The binder covers a surface of a family 43 glycosyl hydrolase built mostly from loops, where charged and polar side chains lie among aromatic and aliphatic ones.

Target sequence: MKAYLFLSALAWLLMANVVANAQSAVDYATLRIRDPFILADKKTKTYYVAVNNNPSFRLYSSKDLKNWKDEGNCFRADADFWGKKDFWAPDLIEYKGKYYIWATFSGTDGKRGTSILVADKPTGPYKPLVNQSTTPADWMALDGTLYIDKKNKPWMLYCHEWLQVGDGKIVAQQLSDDLKKTVGEPKVLFTASEGPWVGPINKENGYITDAPFIYKAKNGEMLMLWSSFSKNGKYAIGVARSASGNHLGPWTQDELPLNDDDGGHAMIFKDFDGNLKISYHAPNSKAERAVIYSLKDERGRLSIIK

Starting binder, a helical protein of 77 residues: MTLDLMLDGIDSDDESVDDGEYAAVVKLVIENYDALNEEFDSQTLERAIIRAIKRLARRPSPENDELAKQLLELLKK

In silico complex, binder last:
């Protein structure tokens, strides 16, 4: 009776562990991941990516960017967490010796916001730094991420969503040094329609902004990658430039996106050999996969090397 | 029609699907939104709905304009 049920359950647990372990070392190209953000962590000499696993985030790790190990859930929301759905775009970032996940969530009022999760190790466990959104509570805002300015002050870069404002905005908000509070007012950096390649989503001229990411080019120029839909309907990665070198702008837009593969939500990192890489997902459909390509920076002109 | 087929139908880039057939699938998605939203990952559902809005906007008509408007209101929920 109970003995055979116990042995069956134990056999299922062992089989589940064997299957999980066998699948934990998988080719990155086979994983369906949106919004992939790679942490190249020098302390552990390991690459990490967090993935939506609502109501949690799942973590993958790799030594070579090709074979990835499933590390399990690194964050699980408890019942009193303000974010109830839409566990989106986890950006895994090291800052002052701790590890943070910057991610989008929706509350009970249906409004999206960014919250910051914190852990002592890249594998977690992560917990909310503050149990509320860091973005304004009455906004629909997403894709918040960290930028550290020249004076070592932390800023959040994020999107004020087209669903609320029509012409989506990239916004900067200074934070306190511990990331727990906002300092001053949010600053609009640019709008999606300023991108000459960007097309509207609807008849009301809705324009999407996604995934701001600042990159300092080899020539010292400050660039921002961001994503939207092009006039030809494809999802794409745009480049904005700050000639002043100030993250508050003025920002000017390149005429053409970096890519033509219906991909976006990009970030740039260096691998442990010092090679420049770009991470994003493509295509922007059910067939989506996370991709990592070499990136060439020729005096501030970026090109993806597939 | 299953929830999977509704989602696949609006997420399709197959331009050979006749406008009337496409509109019918959009109506089913609107009618079954709560079930779709419970069944599928919210990013997947939202992307498919955005794709449907864009497709309806390429072929304007009173019906398609109304359907796109209803889909937009779902994204705001």
């Amino acid at each position: 009776m109970k003995a055979y049920l116990f042995l069956s359950a134990l056999a299922w647990l062992l089989m589940a562990n064997v299957v999980a372990n066998a699948q934990s070392a998988v080719d990155y190209a086979t994983l369906r991941i949106r919004d992939p953000f790679i942490l190249a962590d020098k302390k552990t000499k390991t690459y990490y990516v967090a993935v939506n696993n609502n109501p949690s985030f799942r973590l993958y790790s790799s030594k070579d960017l090709k074979n990835w190990k499933d590390e399990g859930n690194c964050f699980r929301a408890d019942a009193d967490f303000w974010g109830k759905k839409d566990f989106w775009a986890p950006d895994l970032i090291e800052y002052k010796g701790k590890y943070y996940i910057w991610a989008t969530f929706s509350g009970t009022d249906g409004k999206r916001g960014t919250s910051i999760l914190v852990a002592d190790k890249p594998t977690g466990p992560y917990k909310p730094l503050v149990n509320q959104s860091t973005t304004p509570a009455d906004w629909m805002a997403l894709d918040g991420t960290l930028y550290i300015d020249k004076k070592n002050k932390p800023w959040m870069l994020y999107c004020h969503e087209w669903l609320q404002v029509g012409d989506g905005k990239i916004v900067a908000q200074q934070l306190s040094d511990d990331l727990k509070k906002t300092v001053g007012e949010p600053k609009v950096l640019f709008t999606a329609s300023e991108g000459p390649w960007v097309g509207p989503i609807n008849k009301e001229n809705g324009y999407i902004t996604d995934a701001p990411f600042i990159y300092k080019a080899k020539n010292g120029e400050m660039l921002m990658l961001w994503s939207s839909f092009s006039k030809n309907g494809k999802y794409a990665i745009g480049v904005a430039r700050s000639a002043s070198g100030n993250h508050l702008g003025p920002w000017t837009q390149d005429e053409l996106p970096l890519n033509d593969d219906d991909g976006g939500h990009a970030m740039i990192f260096k691998d442990f050999d010092g090679n420049l890489k770009i991470s994003y997902h493509a295509p922007n459909s059910k067939a989506e996969r996370a991709v990592i390509y070499s990136l060439k920076d020729e005096r501030g002109r970026l090109s993806i090397i597939k | 029609m299953t929830l999977d087929l509704m989602l696949d139908g609006i997420d399709s880039d197959d331009e050979s699907v006749d406008d009337g057939e496409y509109a019918a699938v959009v109506k089913l998605v609107i009618e079954n939104y709560d079930a779709l939203n419970e069944e599928f990952d919210s990013q997947t559902l939202e992307r498919a709905i955005i794709r449907a809005i864009k497709r309806l906007a390429r072929r304007p008509s009173p019906e398609n304009d109304e359907l796109a408007k209803q889909l937009l209101e779902l994204l705001k929920k």

All structures here, and all judgments of whether binding rises, falls or holds, are computed rather than measured. Each design is made from the best one so far, called the parent.

Introduced into the starting binder, Gln43→Glu and Arg47→Pro in helix 3 produce a predicted loss in binding. Glu43 trades a hydrogen bond to the target's Asp35 for a like charge beside it, while Pro47 gives up a salt bridge to the target's Glu288. Proline also tends to disrupt helices, so either replacement could be responsible.

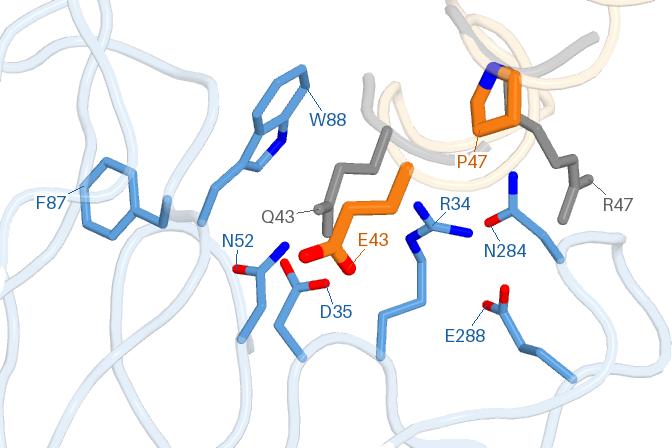
Gln43→Glu and Arg47→Pro near the target's Arg34, Asp35 and Glu288, with old side chains gray, new ones orange and target residues blue. Only one of the repeated predictions is pictured each time, with dashes for its possible hydrogen bonds; some don't hold up in repeat predictions, and the text doesn't count them.

In the Asp11→Gln design, modelled binding is about as strong as in the parent. Either side chain at this helix 1 position only grazes the target's Lys286, so there is probably little to lose.

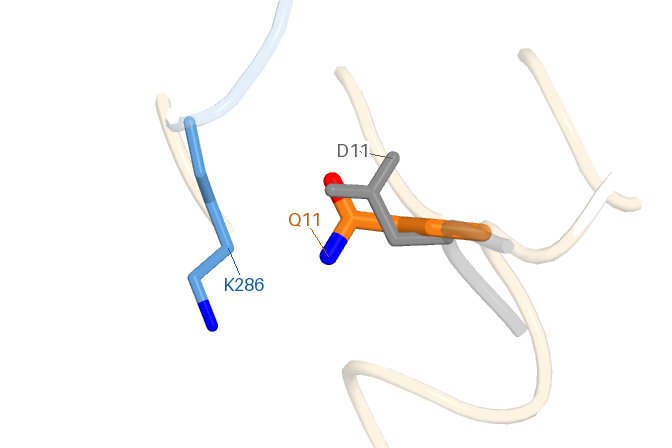
Asp11→Gln beside the target's Lys286.

The Ile53→Leu design keeps its predicted affinity. This helix 3 residue leaves the target's Asn202 and merely brushes its Trp162 and Ile201. New hydrogen bonds from the binder's Lys54 to the target backbone may compensate.

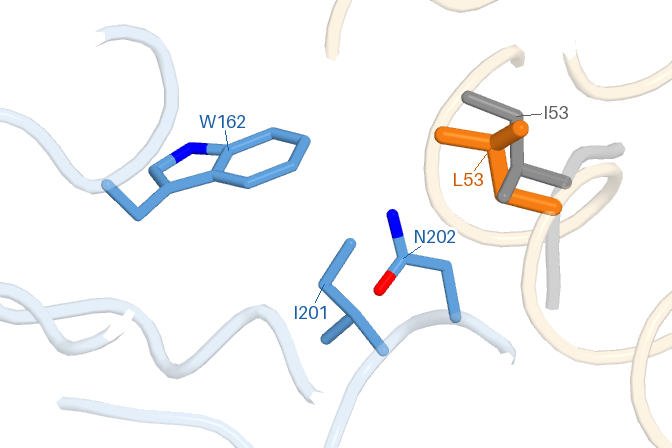
Ile53→Leu with the target's Trp162, Ile201 and Asn202.

In helix 4, Asp65→Glu produces a loss in computed binding. The salt bridge to the target's Lys203 survives, but the packing against that lysine does not, suggesting that the shorter acid fits better.

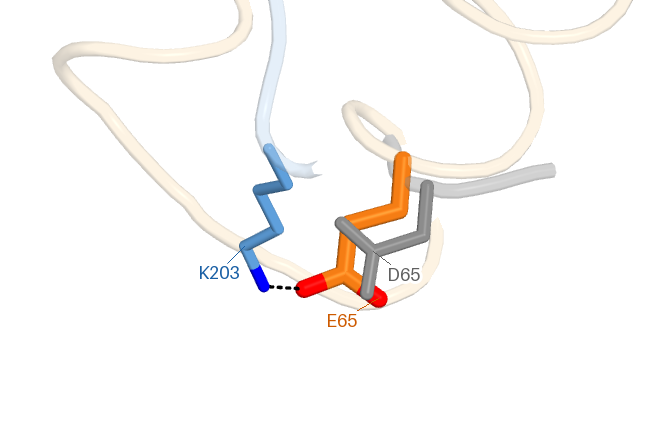
Asp65→Glu beside the target's Lys203.

With Thr44→Gly, binding is predicted to be far weaker than in the parent. Threonine in helix 3 hydrogen-bonds to the target's Arg32, whereas the variant cannot be placed reliably on the target. Glycine may both remove that bond and loosen the helix.

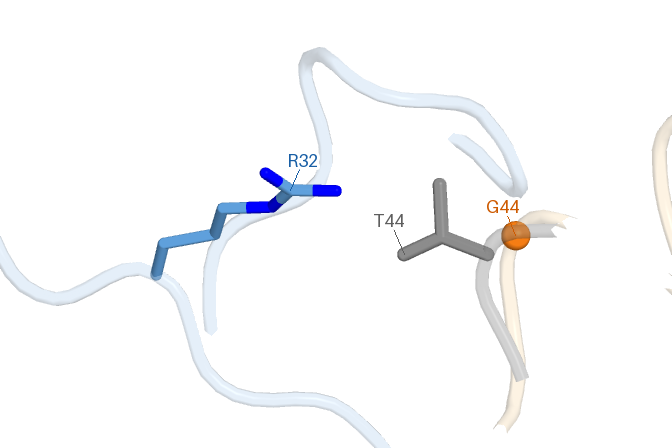
Thr44→Gly beside the target's Arg32.

The design combining Arg51→Ala and Lys77→Asp loses predicted affinity. Arg51 in helix 3 hydrogen-bonds to the backbone of the target's Asn284, and the terminal Lys77 skims the target's Lys85 and Gly110. Neither new residue holds a steady contact, and their effects cannot be separated.

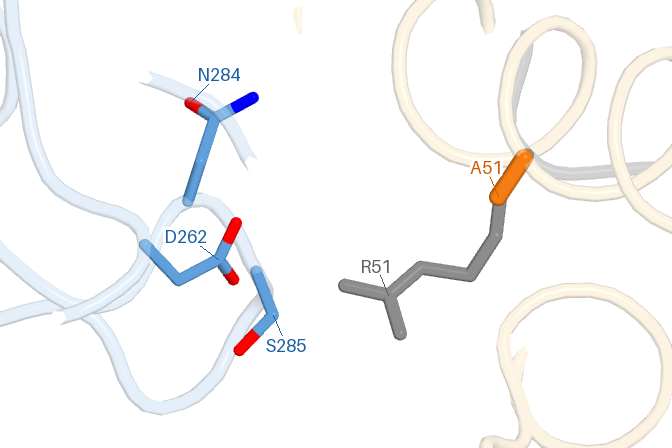
Arg51→Ala near the target's Asp262, Asn284 and Ser285.

Introduced into helix 1, Asp8→Leu produces a large predicted loss in binding. Aspartate forms a salt bridge with the target's Lys286, which leucine cannot do. With no dependable model of the new complex, however, it is unclear whether the missing charge or the added hydrophobic bulk matters.

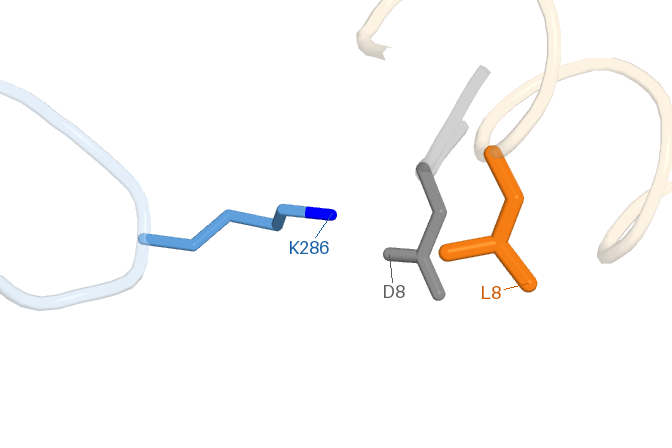
Asp8→Leu beside the target's Lys286.

In the Lys77→Arg design, computed binding is far weaker than in the parent, and no reliable bound arrangement emerges. The original lysine hardly meets the target and the charge is conserved, so the contacts do not explain this result.

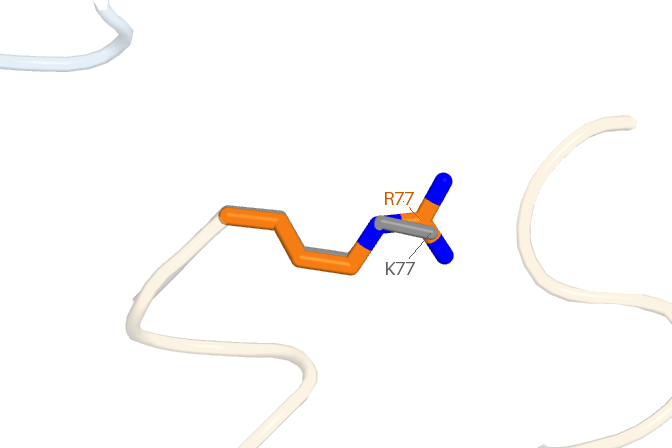
Lys77→Arg laid onto the parent's pose, with no target residue close enough to draw.

The design carrying Ile53→His and Leu72→Val loses much of its predicted affinity. In the parent, Ile53 rests against the target's Asn202, and Leu72 in helix 4 against its Trp162. The variant's placement is uncertain, and the polar histidine, the shorter valine or both may spoil the packing.

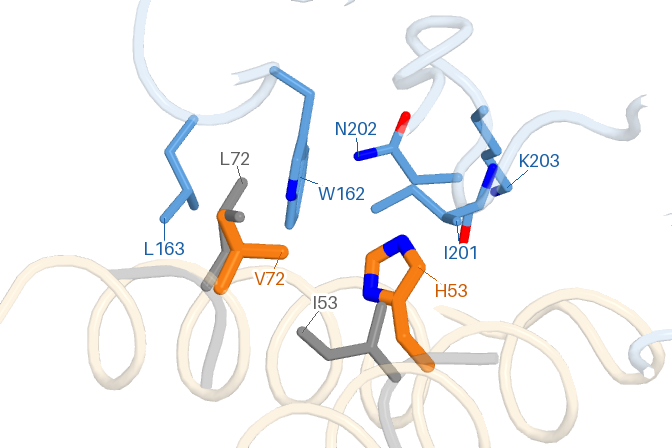
Ile53→His and Leu72→Val near the target's Trp162, Leu163 and Asn202.

Introduced into the parent, still the starting sequence, Ala57→Ser produces a predicted gain in binding. Alanine in helix 3 has no steady partner, but serine settles against the target's Asn202, taking over from the binder's Ile53. A small polar group plausibly suits this amide. The design becomes the parent.

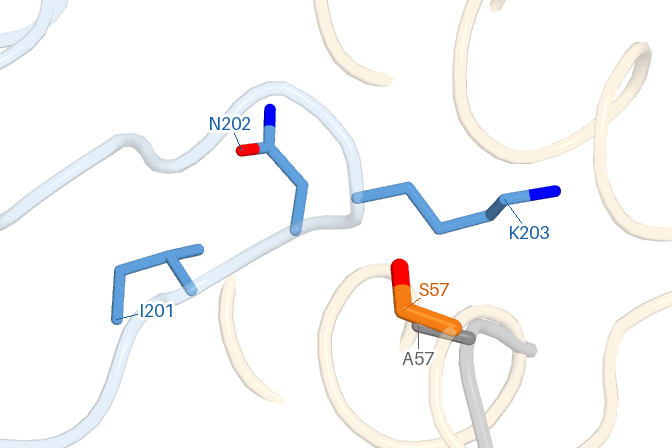
Ala57→Ser with the target's Ile201, Asn202 and Lys203.

With Glu46→Asp in helix 3, modelled binding is about as strong as in the new parent, which is retained. The shorter acid still lies against the target's Trp88, but it neither pairs with the target's Arg112 nor approaches its Glu161. Lost attraction and relieved repulsion may cancel.

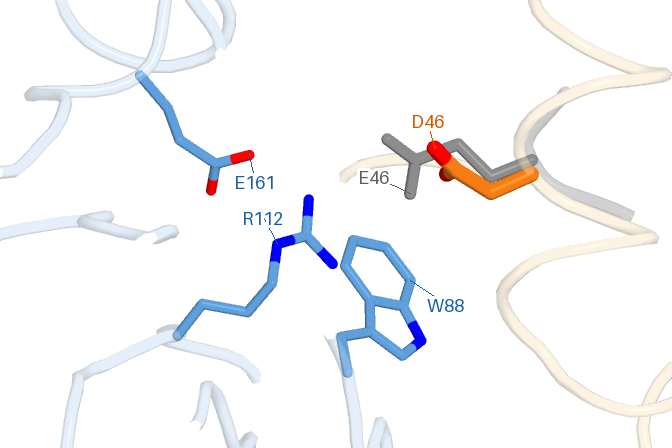
Glu46→Asp with the target's Trp88, Arg112 and Glu161.

The Arg47→Tyr design gains greatly in predicted affinity. Arginine forms a salt bridge with the target's Glu288 but sits close to its positively charged Arg34. Tyrosine instead packs against the target's Arg34, Phe229 and Tyr235 and hydrogen-bonds to its Asp210, while Glu288 finds a partner in the binder's Thr44. A neutral ring with a polar tip appears to turn a site of repulsion into one of close fit. Tyr47 is carried forward.

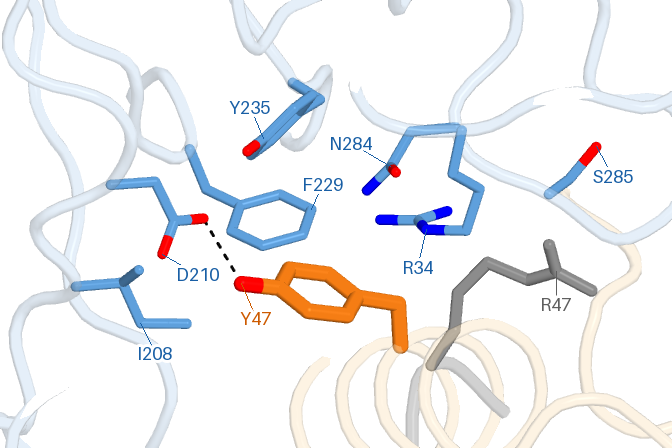
Arg47→Tyr among the target's Arg34, Asp210, Phe229 and Tyr235.

In this parent, Glu46→Leu produces a loss in computed binding. Leucine keeps the contact with the target's Trp88 and forfeits the salt bridge to its Arg112. Aspartate loses that bridge without penalty in the earlier parent, so the cost may come from putting a nonpolar group among charges.

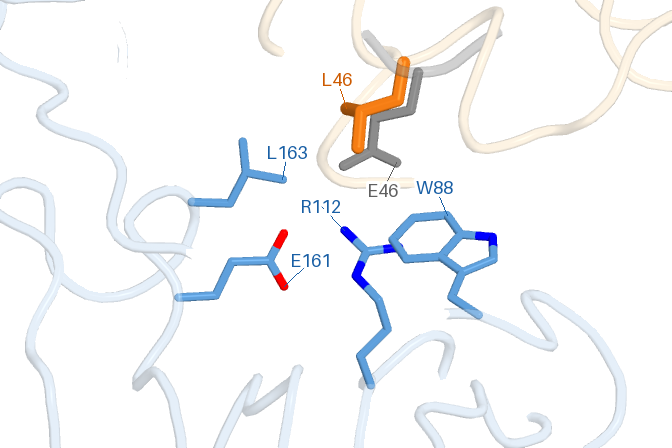
Glu46→Leu with the target's Trp88, Arg112 and Glu161.

In the design with Gln43→Ser and Lys54→Ile, both in helix 3, predicted binding is stronger than in the parent. Ser43 hydrogen-bonds to the target's Arg34 in place of Asp35, keeping contact with its Asn52 and Trp88. Ile54 lets go of the target's Gly233 but stays against its Ile201 and Phe229, a nonpolar patch that may prefer an uncharged neighbor. Neither replacement can be credited alone, and both pass into the parent.

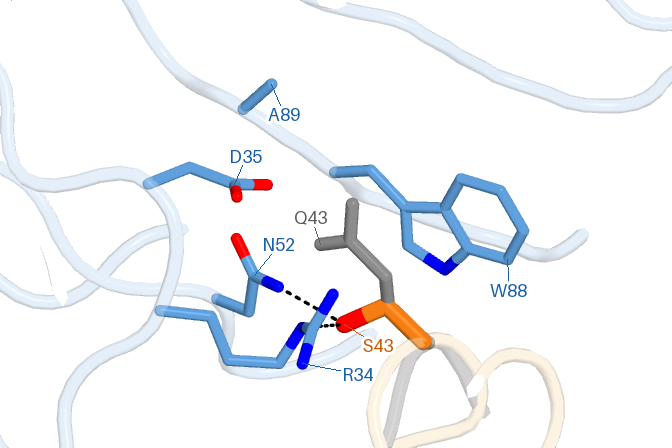
Gln43→Ser near the target's Arg34, Asp35, Asn52 and Trp88.

The Leu72→Tyr design keeps its expected affinity. Tyrosine preserves the packing against the target's Trp162 and also reaches its Leu163, hydrogen-bonding to the backbone there. Added contacts need not bring a net benefit, and the parent keeps leucine.

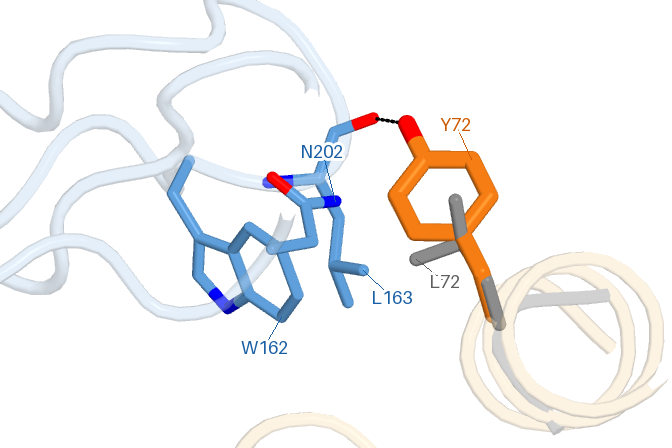
Leu72→Tyr beside the target's Trp162 and Leu163.

Introduced into the parent, Asp8→Gly produces no net change in predicted binding. The salt bridge to the target's Lys286 disappears, while the binder's Asp4 comes to rest against that lysine. The bridge thus seems dispensable, at least in this parent, and its loss alone may not account for the result with leucine. Asp8 stays.

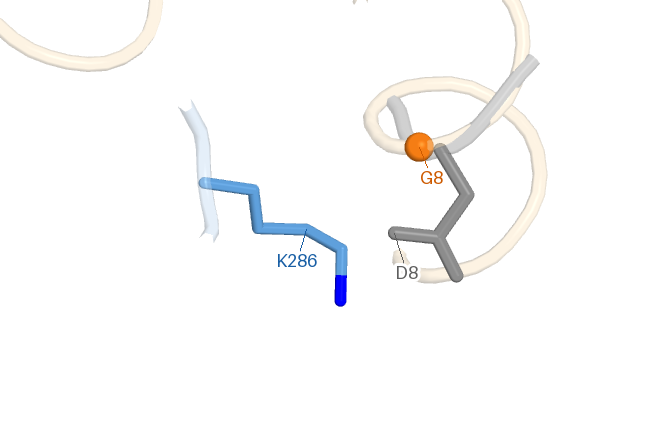
Asp8→Gly beside the target's Lys286.

With Ser42→Asp and Ile50→Met in helix 3, modelled binding is weaker than in the parent. Like serine, Asp42 hydrogen-bonds to the target's Asp86 and Trp88, but it brings a like charge next to Asp86. Met50 keeps the target's Trp162, Ile208 and Phe229 as neighbors but loses its Ile201. Hydrogen bonds from the binder's Asp41 and Ser43 to the target's Asn52 also vanish. Either replacement may be at fault.

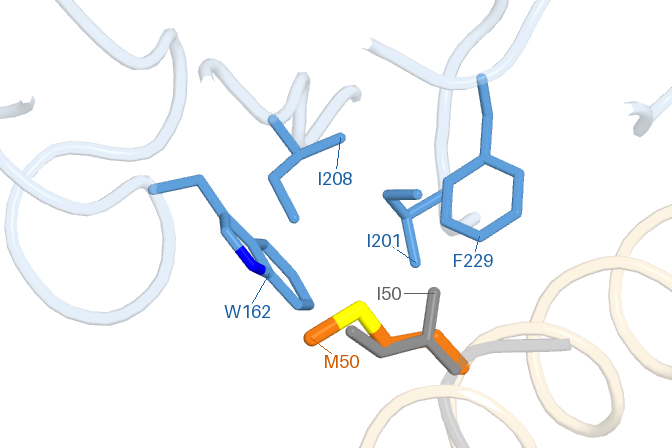
Ile50→Met among the target's Trp162, Ile201, Ile208 and Phe229.

The best design overall carries Gln43→Ser, Arg47→Tyr, Lys54→Ile and Ala57→Ser, and is predicted to bind far better than the start.

Its sequence: MTLDLMLDGIDSDDESVDDGEYAAVVKLVIENYDALNEEFDSSTLEYAIIRAIIRLSRRPSPENDELAKQLLELLKK

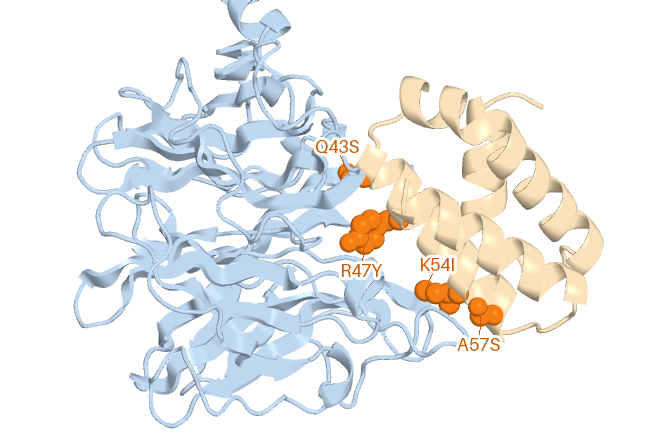
The final complex, with the target pale blue, the binder pale orange and side chains that differ from the start as orange spheres.

Against this target, the predictions favor an interface carried by helix 3. They most clearly favor tyrosine at binder position 47, where it meets the target's Arg34, Asp210 and nearby aromatic rings. Small hydroxyl-bearing residues suit positions 42 to 44 and 57, and isoleucines at 50 and 54 cover the patch around the target's Ile201 and Phe229, although the evidence for 42, 43, 50 and 54 comes from paired replacements. Position 46 accepts either acid, 65 prefers aspartate to glutamate, and 72 takes leucine or tyrosine against the target's Trp162.

The predictions disfavor leucine in place of the acids at binder positions 8 and 46, glycine at 44 and, for no evident reason, arginine at 77. More tentatively, they argue against proline within helix 3, against trimming the binder's Arg51, and against new acids beside the target's Asp35 or Asp86.